The chemical problem at this site was how to grip a mostly β-strand surface where acidic and basic side chains lie close together, with a few small hydrophobic ones among them. A charge brought in to pair with one residue could easily land beside another that repelled it. The target was a DUF3168 domain-containing protein from Paracoccus, possibly just one domain of it, and the binder was a nanobody. All structures and changes in binding here were computed, not measured.

Target sequence: MLEPSLALQTAVGDALAASPAVTAHVAPERIRAGSIRPEFMPAILLPAGNVEILGRAASGQTVAEVSLILHLWAVQDSSDVAQEIAGAVLAVLMDAPPAAGFWFDEWDRPSLAWVPDPDPAQSHSHAAIKLRAVIRWRAI

Starting nanobody: DVQLQASGGGSVQAGGSLRLSCVASQNLDIFSSLGWYRQVPGSQRERVALIIAGDIFYAGSVEGRFTISRDNAKNSIYLQMNNLKPEDSAVYYCRAQRGGAYWGQGTQVTVSS

Structure prediction before any mutation:
């Protein structure tokens, strides 16, 4: 059985890694799943998301609602790099990314919030980008 | 360009009924998903009912009490809400998906105890 949050993480991560506008700033190996705190910046992190199984379609496909929070981290300086990366990420995710082995029934446009750094001596920018979709796939 | 116009909200006592309507500016068959969402201030917008390729899915909190339906000739979707409870009080939004999401303006439902 496909795990829907990993499927969505993979599709989102692959779409971001395929964007020249994103990879001009963020190395592809820094677009990854795992913890929400990076070792190196800039980075885009995709922690595990939330899944709700809605049911089964008449075709036998499983339908689920999936939500993720994408985390963007960058060094804050006078160059506006964090905002440039955020703009590139939002542009990629305005439409549903390509999918393999599943289909989108709904894709919400992303929403972004800048997260204040509790240690202002560290010049970091942190954005949380909320993603939400309804997907379907055929379980074997 | 898609426009959705929601209507039918109002105030009722617990146990009452309301019927929400949403008229689309386009034929409903162009949409991959049609549905109703609701939002209480300070909370995330929550899924209530969806029509996806002829299949219907309800949130557990409304199943058995609410019925979503569509009328293609009128480009309309409906939400019949029966046995209303105070926790059903919210702004109800219709939604249609085609590439991006299109939202109605919302209609307030208020259920008093």
């Amino acid at each position: 059985m496909l795990e829907p949050s990993l499927a969505l993480q993979t599709a989102v991560g692959d779409a971001l890694a395929a964007s020249p506008a994103v990879t001009a700033h963020v190395a592809p190996e820094r677009i990854r799943a795992g913890s929400i705190r990076p070792e190196f910046m800039p980075a885009i992190l995709l922690p595990a998301g939330n899944v709700e199984i809605l049911g089964r379609a008449a075709s036998g496909q499983t339908v689920a609602e999936v939500s993720l929070i994408l985390h963007l981290w960058a060094v804050q300086d006078s160059s506006d790099v964090a905002q440039e990366i955020a703009g590139a990420v939002l542009a990629v995710l305005m439409d549903a990314p390509p999918a393999a082995g599943f289909w989108f029934d709904e894709w919400d446009r992303p929403s972004l919030a800048w997260v204040p750094d509790p240690d202002p001596a560290q010049s970091h920018s942190h954005a949380a980008i909320k993603l939400r979709a309804v997907i379907r796939w055929r379980a074997i | 360009d898609v426009q959705l116009q929601a209507s039918g909200g109002g105030s009722v006592q617990a146990g009452g009924s309301l019927r929400l309507s949403c008229v689309a500016s386009q034929n409903l068959d162009i949409f991959s998903s049609l549905g109703w969402y609701r939002q209480v201030p300070g909370s995330q917008r929550e899924r209530v009912a969806l029509i996806i390729a002829g299949d219907i899915f309800y949130a557990g909190s409304v199943e058995g009490r609410f019925t979503i339906s569509r009328d293609n000739a009128k480009n309309s979707i409906y939400l019949q809400m029966n046995n209303l409870k105070p926790e059903d009080s919210a702004v109800y939004y219709c939604r249609a998906q085609r590439g991006g999401a299109y939202w109605g303006q919302g209609t307030q439902v208020t259920v008093s105890s």

Numbering runs sequentially along each chain, without an antibody scheme. Each mutant was made from the best design so far, the baseline, and compared with it.

## Mutant 1: Arg95→Lys

Arg95, in the binder's CDR3, packed against the target's Glu106 and formed salt bridges with Glu106 and Asp108, while lying near the target's like-charged Arg132. With Arg95→Lys included, the binder was predicted to underperform the baseline.

Lysine kept both salt bridges and the awkward proximity to Arg132, but lost the packing on Glu106. Two CDR2 packing contacts also disappeared. Charge alone was apparently not enough in this pose, where arginine's broad, flat guanidinium probably fitted better than a compact amine.

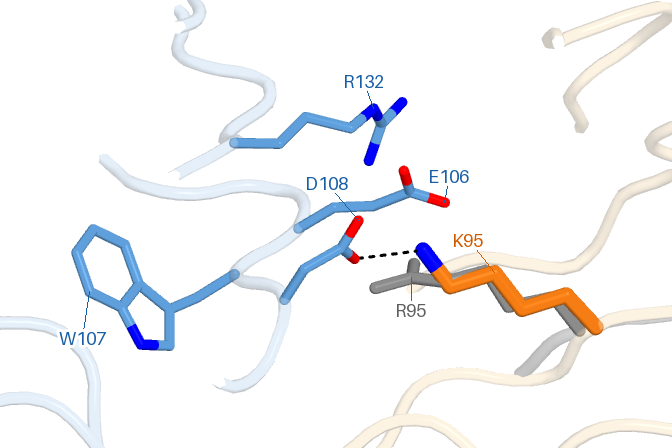
Arg95→Lys near the target's Glu106, Asp108 and Arg132, with the old side chain gray, the new one orange and target residues blue. Each close-up shows one of several predicted models, with close polar atoms joined by dashes; the text counts only contacts that most of the models share.

## Mutant 2: Asp55→Phe

Asp55, in CDR2, rested against the target's Ala57 and Ala58 and hydrogen-bonded to the Ala58 backbone. According to the prediction, the Asp55→Phe variant bound far worse than the baseline.

The complex could not be modelled reliably, so there were no new contacts to read. Two alanines might seem to invite a hydrophobic partner, but a phenyl ring cannot replace that hydrogen bond and may have been too bulky.

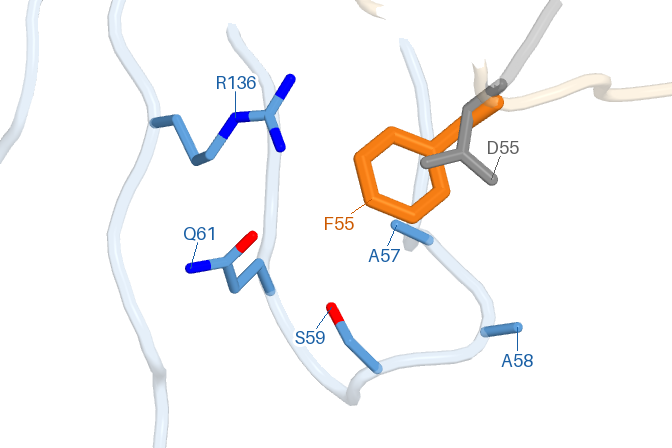
Asp55→Phe beside the target's Ala57, Ala58 and Arg136.

## Mutant 3: Ser33→Asn

Ser33, in CDR1, sat against the target's Glu106 and hydrogen-bonded to it. Under Ser33→Asn, the interface was predicted to become much weaker.

No trustworthy binding mode emerged. Asparagine can also donate hydrogen bonds, so the likely trouble was geometry: its amide takes more room and reaches farther than a serine hydroxyl.

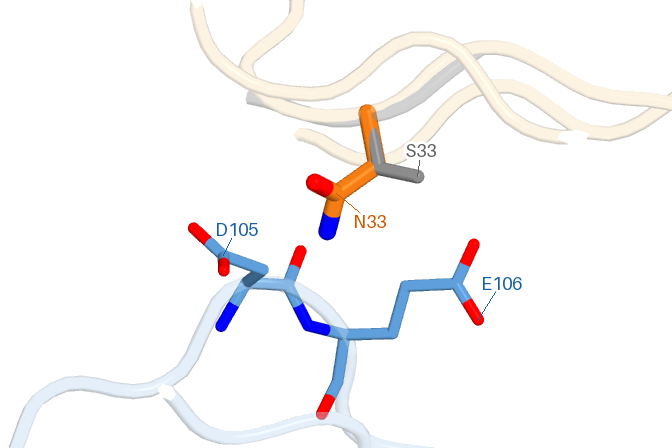
Ser33→Asn laid onto the earlier design's pose, with the target's Asp105 and Glu106.

## Mutant 4: Phe57→Thr

The binder's Phe57, in CDR2, lay across the target's Leu54, Gly55, Arg56 and Val63. Swapped into the baseline, Phe57→Thr severely impaired predicted binding.

The model no longer placed the nanobody with confidence. A glycine flanked by aliphatic groups offers a natural resting place for an aromatic ring, and threonine was probably too short to cover it.

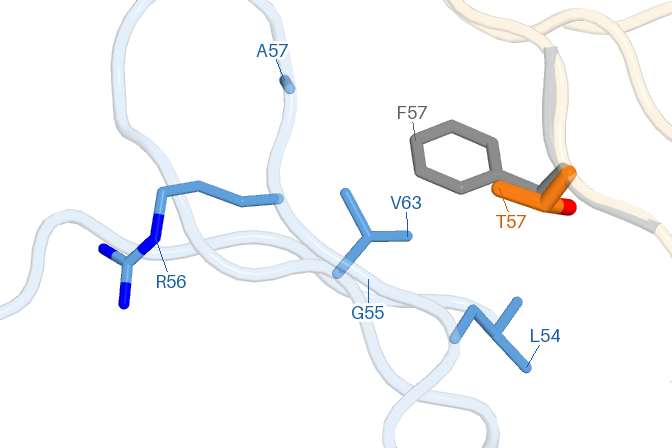
Phe57→Thr laid onto the earlier design's pose, with the target's Leu54, Gly55, Arg56 and Val63.

## Mutant 5: Ser32→Arg

Ser32, in CDR1, made a hydrogen bond to the backbone of the target's Asp105. Carrying Ser32→Arg, the binder was expected to outbind the baseline.

Arginine packed against Asp105 and formed a salt bridge with its side chain. That pairing seems to have outweighed both the lost hydrogen bond and a new approach to the target's positive Arg136. This mutant became the baseline.

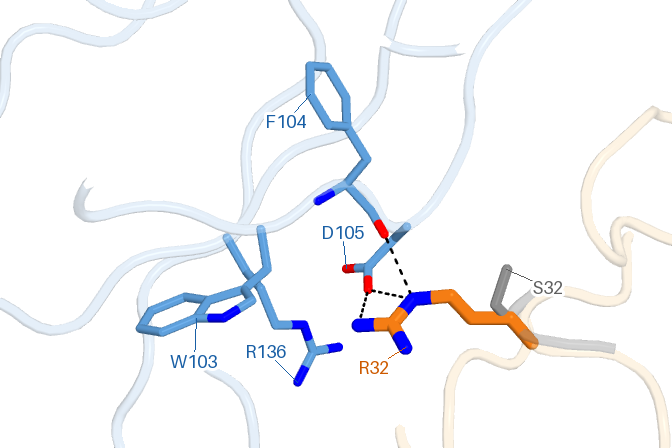
Ser32→Arg near the target's Trp103, Asp105 and Arg136.

## Mutant 6: Gln97→Arg

In the new baseline, Gln97 of CDR3 packed against the target's Glu106. The prediction had the Gln97→Arg variant binding worse than the baseline.

Locally, the contacts looked attractive. Arg97 formed salt bridges with Glu106 and Asp108 and packed against Glu106 and Arg132, despite sharing the latter's charge. The pose also shifted, giving the binder's Asp55 a salt bridge to the target's Arg136 and adding packing for its Ile52 and Phe57. However, the binder's Arg32 lost its hold on Asp105. Arg32 and Arg97 may have favored different poses, and the substitution was not kept.

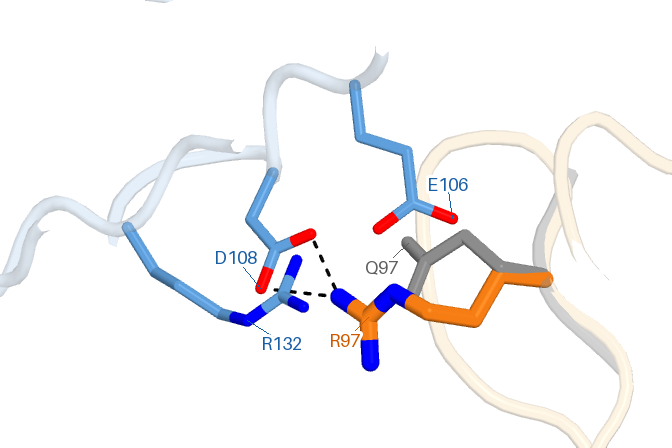
Gln97→Arg with the old binder laid onto the new pose, showing the target's Glu106, Asp108 and Arg132.

## Mutant 7: Ser33→His

The binder's Ser33 was still packed against, and hydrogen-bonded to, the target's Glu106. With Ser33→His, the modelled interface became far weaker.

As with asparagine, no dependable pose was found. Two larger polar residues had now fared badly here, which suggested that there was little spare room beside Glu106.

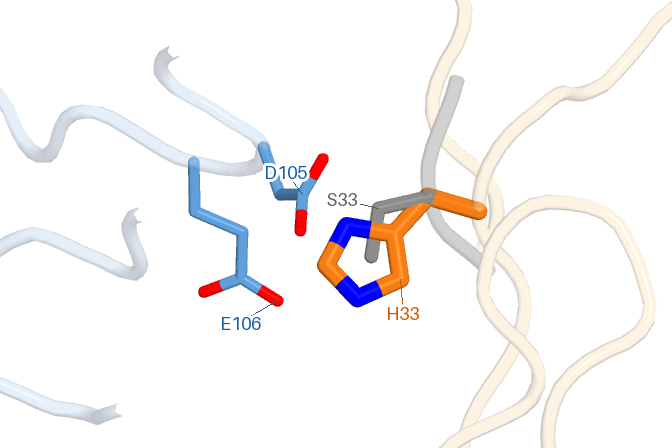
Ser33→His next to the target's Asp105 and Glu106.

## Mutant 8: Arg32→Gly

The binder's Arg32 supplied packing and a salt bridge to the target's Asp105, close to Arg136. Introducing Arg32→Gly reduced predicted binding.

Glycine made no lasting contact with the target. Any relief from repulsion by Arg136 apparently did not make up for losing the Asp105 pairing, and extra loop flexibility may have added to the cost.

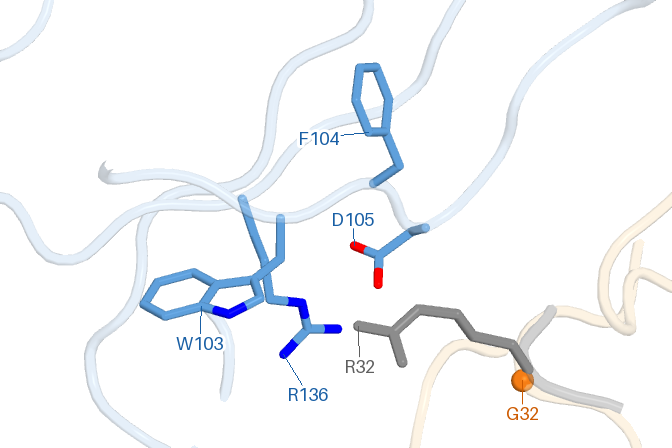
Arg32→Gly near the target's Trp103, Asp105 and Arg136.

## Mutant 9: Ser33→Arg + Leu50→Gly + Arg95→Gly + Gln97→Val

All four original binder residues touched the target's Glu106: Ser33 from CDR1, Leu50 from CDR2, and Arg95 and Gln97 from CDR3. Ser33 also hydrogen-bonded to it, and Arg95 formed salt bridges with it and Asp108. With these substitutions included, the binder was predicted to fall far short of the baseline.

The docking was too uncertain to interpret. Much of the cradle around Glu106 had been replaced at once, so no single substitution could be blamed, although a long arginine at 33 fitted the suspected crowding problem.

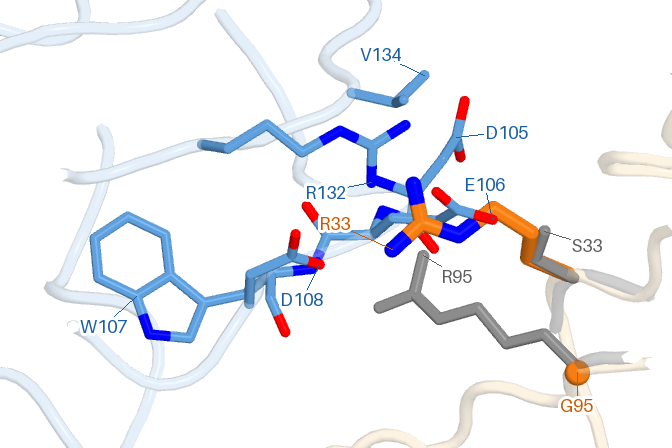
Arg95→Gly and Ser33→Arg laid onto the earlier design's pose, with the target's Asp105, Glu106, Asp108 and Arg132.

## Mutant 10: Arg32→Ser + Ala53→Ser + Gln97→Arg + Arg98→Asn

The binder's Arg32 paired with the target's Asp105, and its Gln97 packed on Glu106. Ala53 in CDR2 and Arg98 in CDR3 had no stable target contacts. According to the prediction, this variant bound better than the baseline.

The pose shifted, and Arg97 again bridged to Glu106 and Asp108. Ser32 now packed against and hydrogen-bonded to Glu106, Ser53 hydrogen-bonded to Asp105, and the backbone of Asn98 bonded to the target's Arg109. Elsewhere in the binder, Asp55 gained the salt bridge to Arg136, Phe57 reached the target's Ala57, and Ser33 traded its packing on Glu106 for a backbone hydrogen bond. Framework Tyr37 lost its hydrogen bonds to Glu106 and Arg132.

Since Gln97→Arg alone had lowered predicted binding, its company mattered. Plausibly, the two serines served the acidic residues in a pose that Arg32 could not exploit, but their effects could not be separated from that of Arg98→Asn. All four substitutions were carried forward.

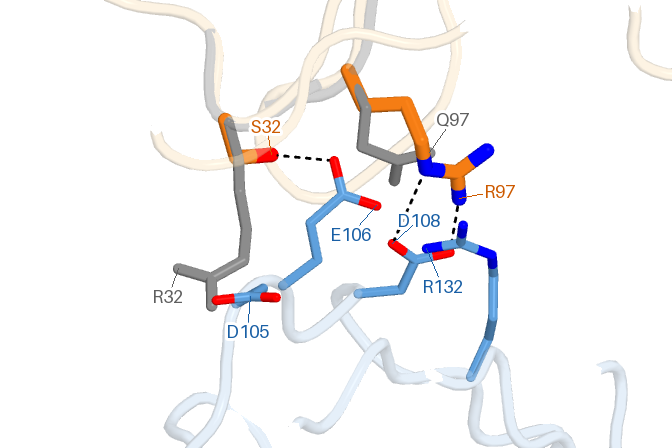
Gln97→Arg and Arg32→Ser with the old binder laid onto the new pose, showing the target's Asp105, Glu106, Asp108 and Arg132.

## Mutant 11: Asp55→Pro

The binder's Asp55 now packed on the target's Ala57, hydrogen-bonded to the Ala58 backbone and paired with Arg136. Under Asp55→Pro, the computed interface weakened sharply.

No convincing complex was obtained. Like phenylalanine earlier, proline lacks a carboxylate for those polar contacts, and its constrained backbone may also have distorted CDR2.

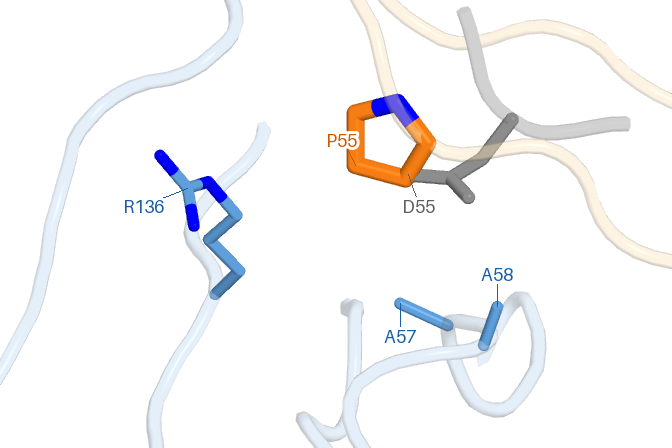
Asp55→Pro beside the target's Ala57, Ala58 and Arg136.

## Mutant 12: Arg95→Gln

In the shifted pose, the binder's Arg95 no longer had its salt bridges and merely lay near the target's Arg132. Swapped into the baseline, Arg95→Gln boosted predicted binding.

Glutamine made no persistent target contact, while framework Arg47 gained a salt bridge to the target's Glu65, though it also came near Arg132. The likely benefit was the removal of a positive charge with no partner. In the starting pose, position 95 had served Glu106 and Asp108, and even lysine was an inferior substitute. With Arg97 doing that job, Arg95 seemed to contribute mainly repulsion. This mutant became the baseline.

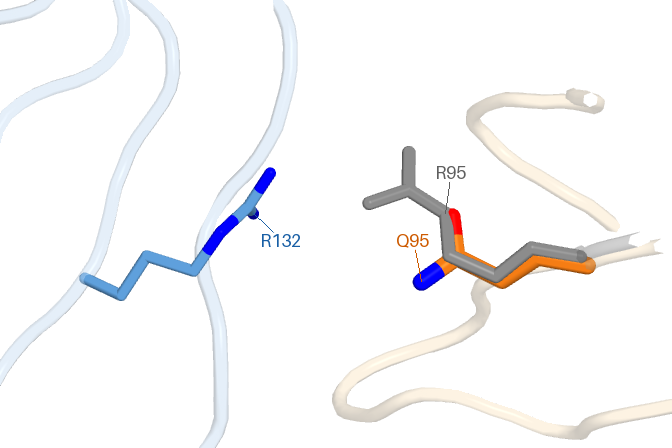
Arg95→Gln near the target's Arg132.

## Mutant 13: Ile52→Trp

The binder's Ile52, in CDR2, nestled against the target's Asp105, Glu106 and Val134. With Ile52→Trp in place, the binder was expected to trail the baseline by a wide margin.

The prediction did not settle on a reliable pose. Tryptophan is also hydrophobic, but its indole was probably too large for the space that isoleucine filled.

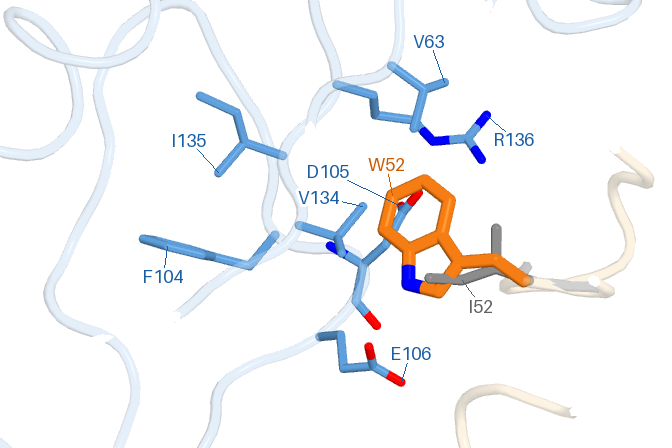
Ile52→Trp laid onto the earlier design's pose, with the target's Val63, Asp105, Glu106 and Val134.

## Mutant 14: Ile52→Asn

This substitution replaced the same isoleucine, packed on the target's Asp105, Glu106 and Val134, with a polar residue of similar size. The Ile52→Asn variant was predicted to bind far worse than the baseline.

Asparagine hydrogen-bonded to Glu106 but lost all the original packing. The binder's Ser53 also let go of Asp105, and its Phe57 lost contact with the target's Ala57. Together with the tryptophan result, this suggested a need for a snug, medium-sized hydrophobe, even beside two acids.

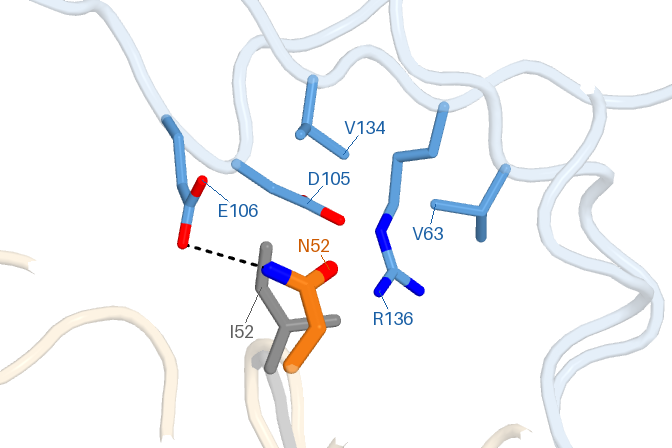
Ile52→Asn among the target's Asp105, Glu106 and Val134.

## Mutant 15: Ser33→Gly + Leu50→Asn + Arg97→Tyr + Gly100→Ser

The binder's Ser33 held the target's Glu106 through both side chain and backbone, while Arg97 bridged to Glu106 and Asp108 and packed on Arg132. Leu50 only grazed the target's Leu54, and Gly100 in CDR3 brushed Asp108 and Arg109. Under these substitutions, the interface was predicted to become much weaker.

Tyr97 packed on Glu106 and Asp108 and hydrogen-bonded to the Trp107 backbone and to Asp108, but offered no salt bridges. Gly33 and Ser100 made only glancing contacts, and Asn50 none that lasted. The binder's Ser32 and Ile52 also lost Glu106. The broad retreat from that glutamate probably explained the drop, though no substitution was isolated.

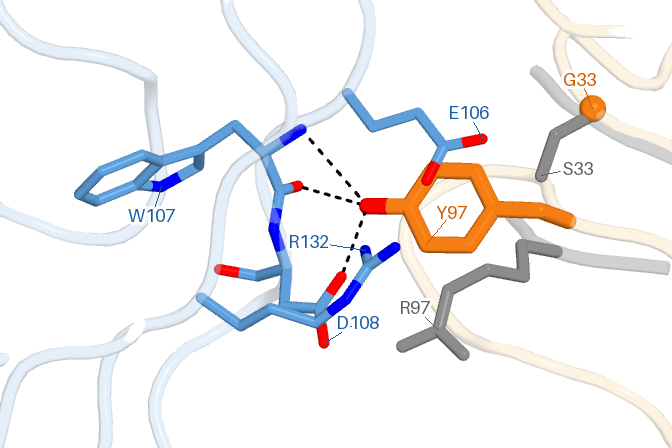
Arg97→Tyr and Ser33→Gly near the target's Glu106, Trp107, Asp108 and Arg132.

## The final design and what the target wants

Mutant 12 was the best overall, with a confidently modelled interface and far better predicted binding than the start. It carried Ala53→Ser + Arg95→Gln + Gln97→Arg + Arg98→Asn, with position 32 back at serine.

Final nanobody: DVQLQASGGGSVQAGGSLRLSCVASQNLDIFSSLGWYRQVPGSQRERVALIISGDIFYAGSVEGRFTISRDNAKNSIYLQMNNLKPEDSAVYYCQARNGGAYWGQGTQVTVSS

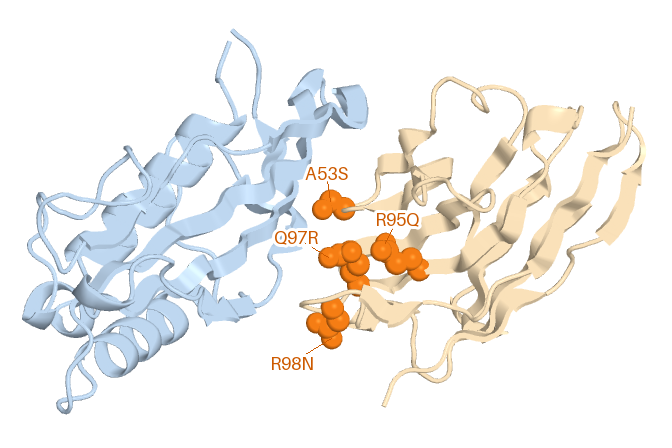
The whole final complex, with the target pale blue, the binder pale orange and side chains that differ from the start as orange spheres.

The predictions favored a binder built around the target's Glu106 and its acidic neighbors. In the final pose, that meant small hydroxyl side chains at binder positions 32 and 33 for Glu106, another at 53 for Asp105, and an arginine at 97 spanning Glu106 and Asp108. Arg97 paid off only in combination with other substitutions.

CDR2 did best with a medium-sized aliphatic residue at 52 against the target's Val134, a carboxylate at 55 for the Ala58 backbone and Arg136, and an aromatic ring at 57 over the Leu54 to Ala57 stretch and Val63. Framework Arg47 paired with the target's Glu52 and Glu65, and the backbone of binder residues 98 and 99 held its Arg109, although those contacts were not tested individually.

The predictions argued against enlarging position 33, making 52 bulky or polar, removing the acid at 55 or shrinking 57. They also disfavored an unpaired positive charge near the target's Arg132, so once Arg97 engaged the acids, a neutral residue at 95 was the better choice.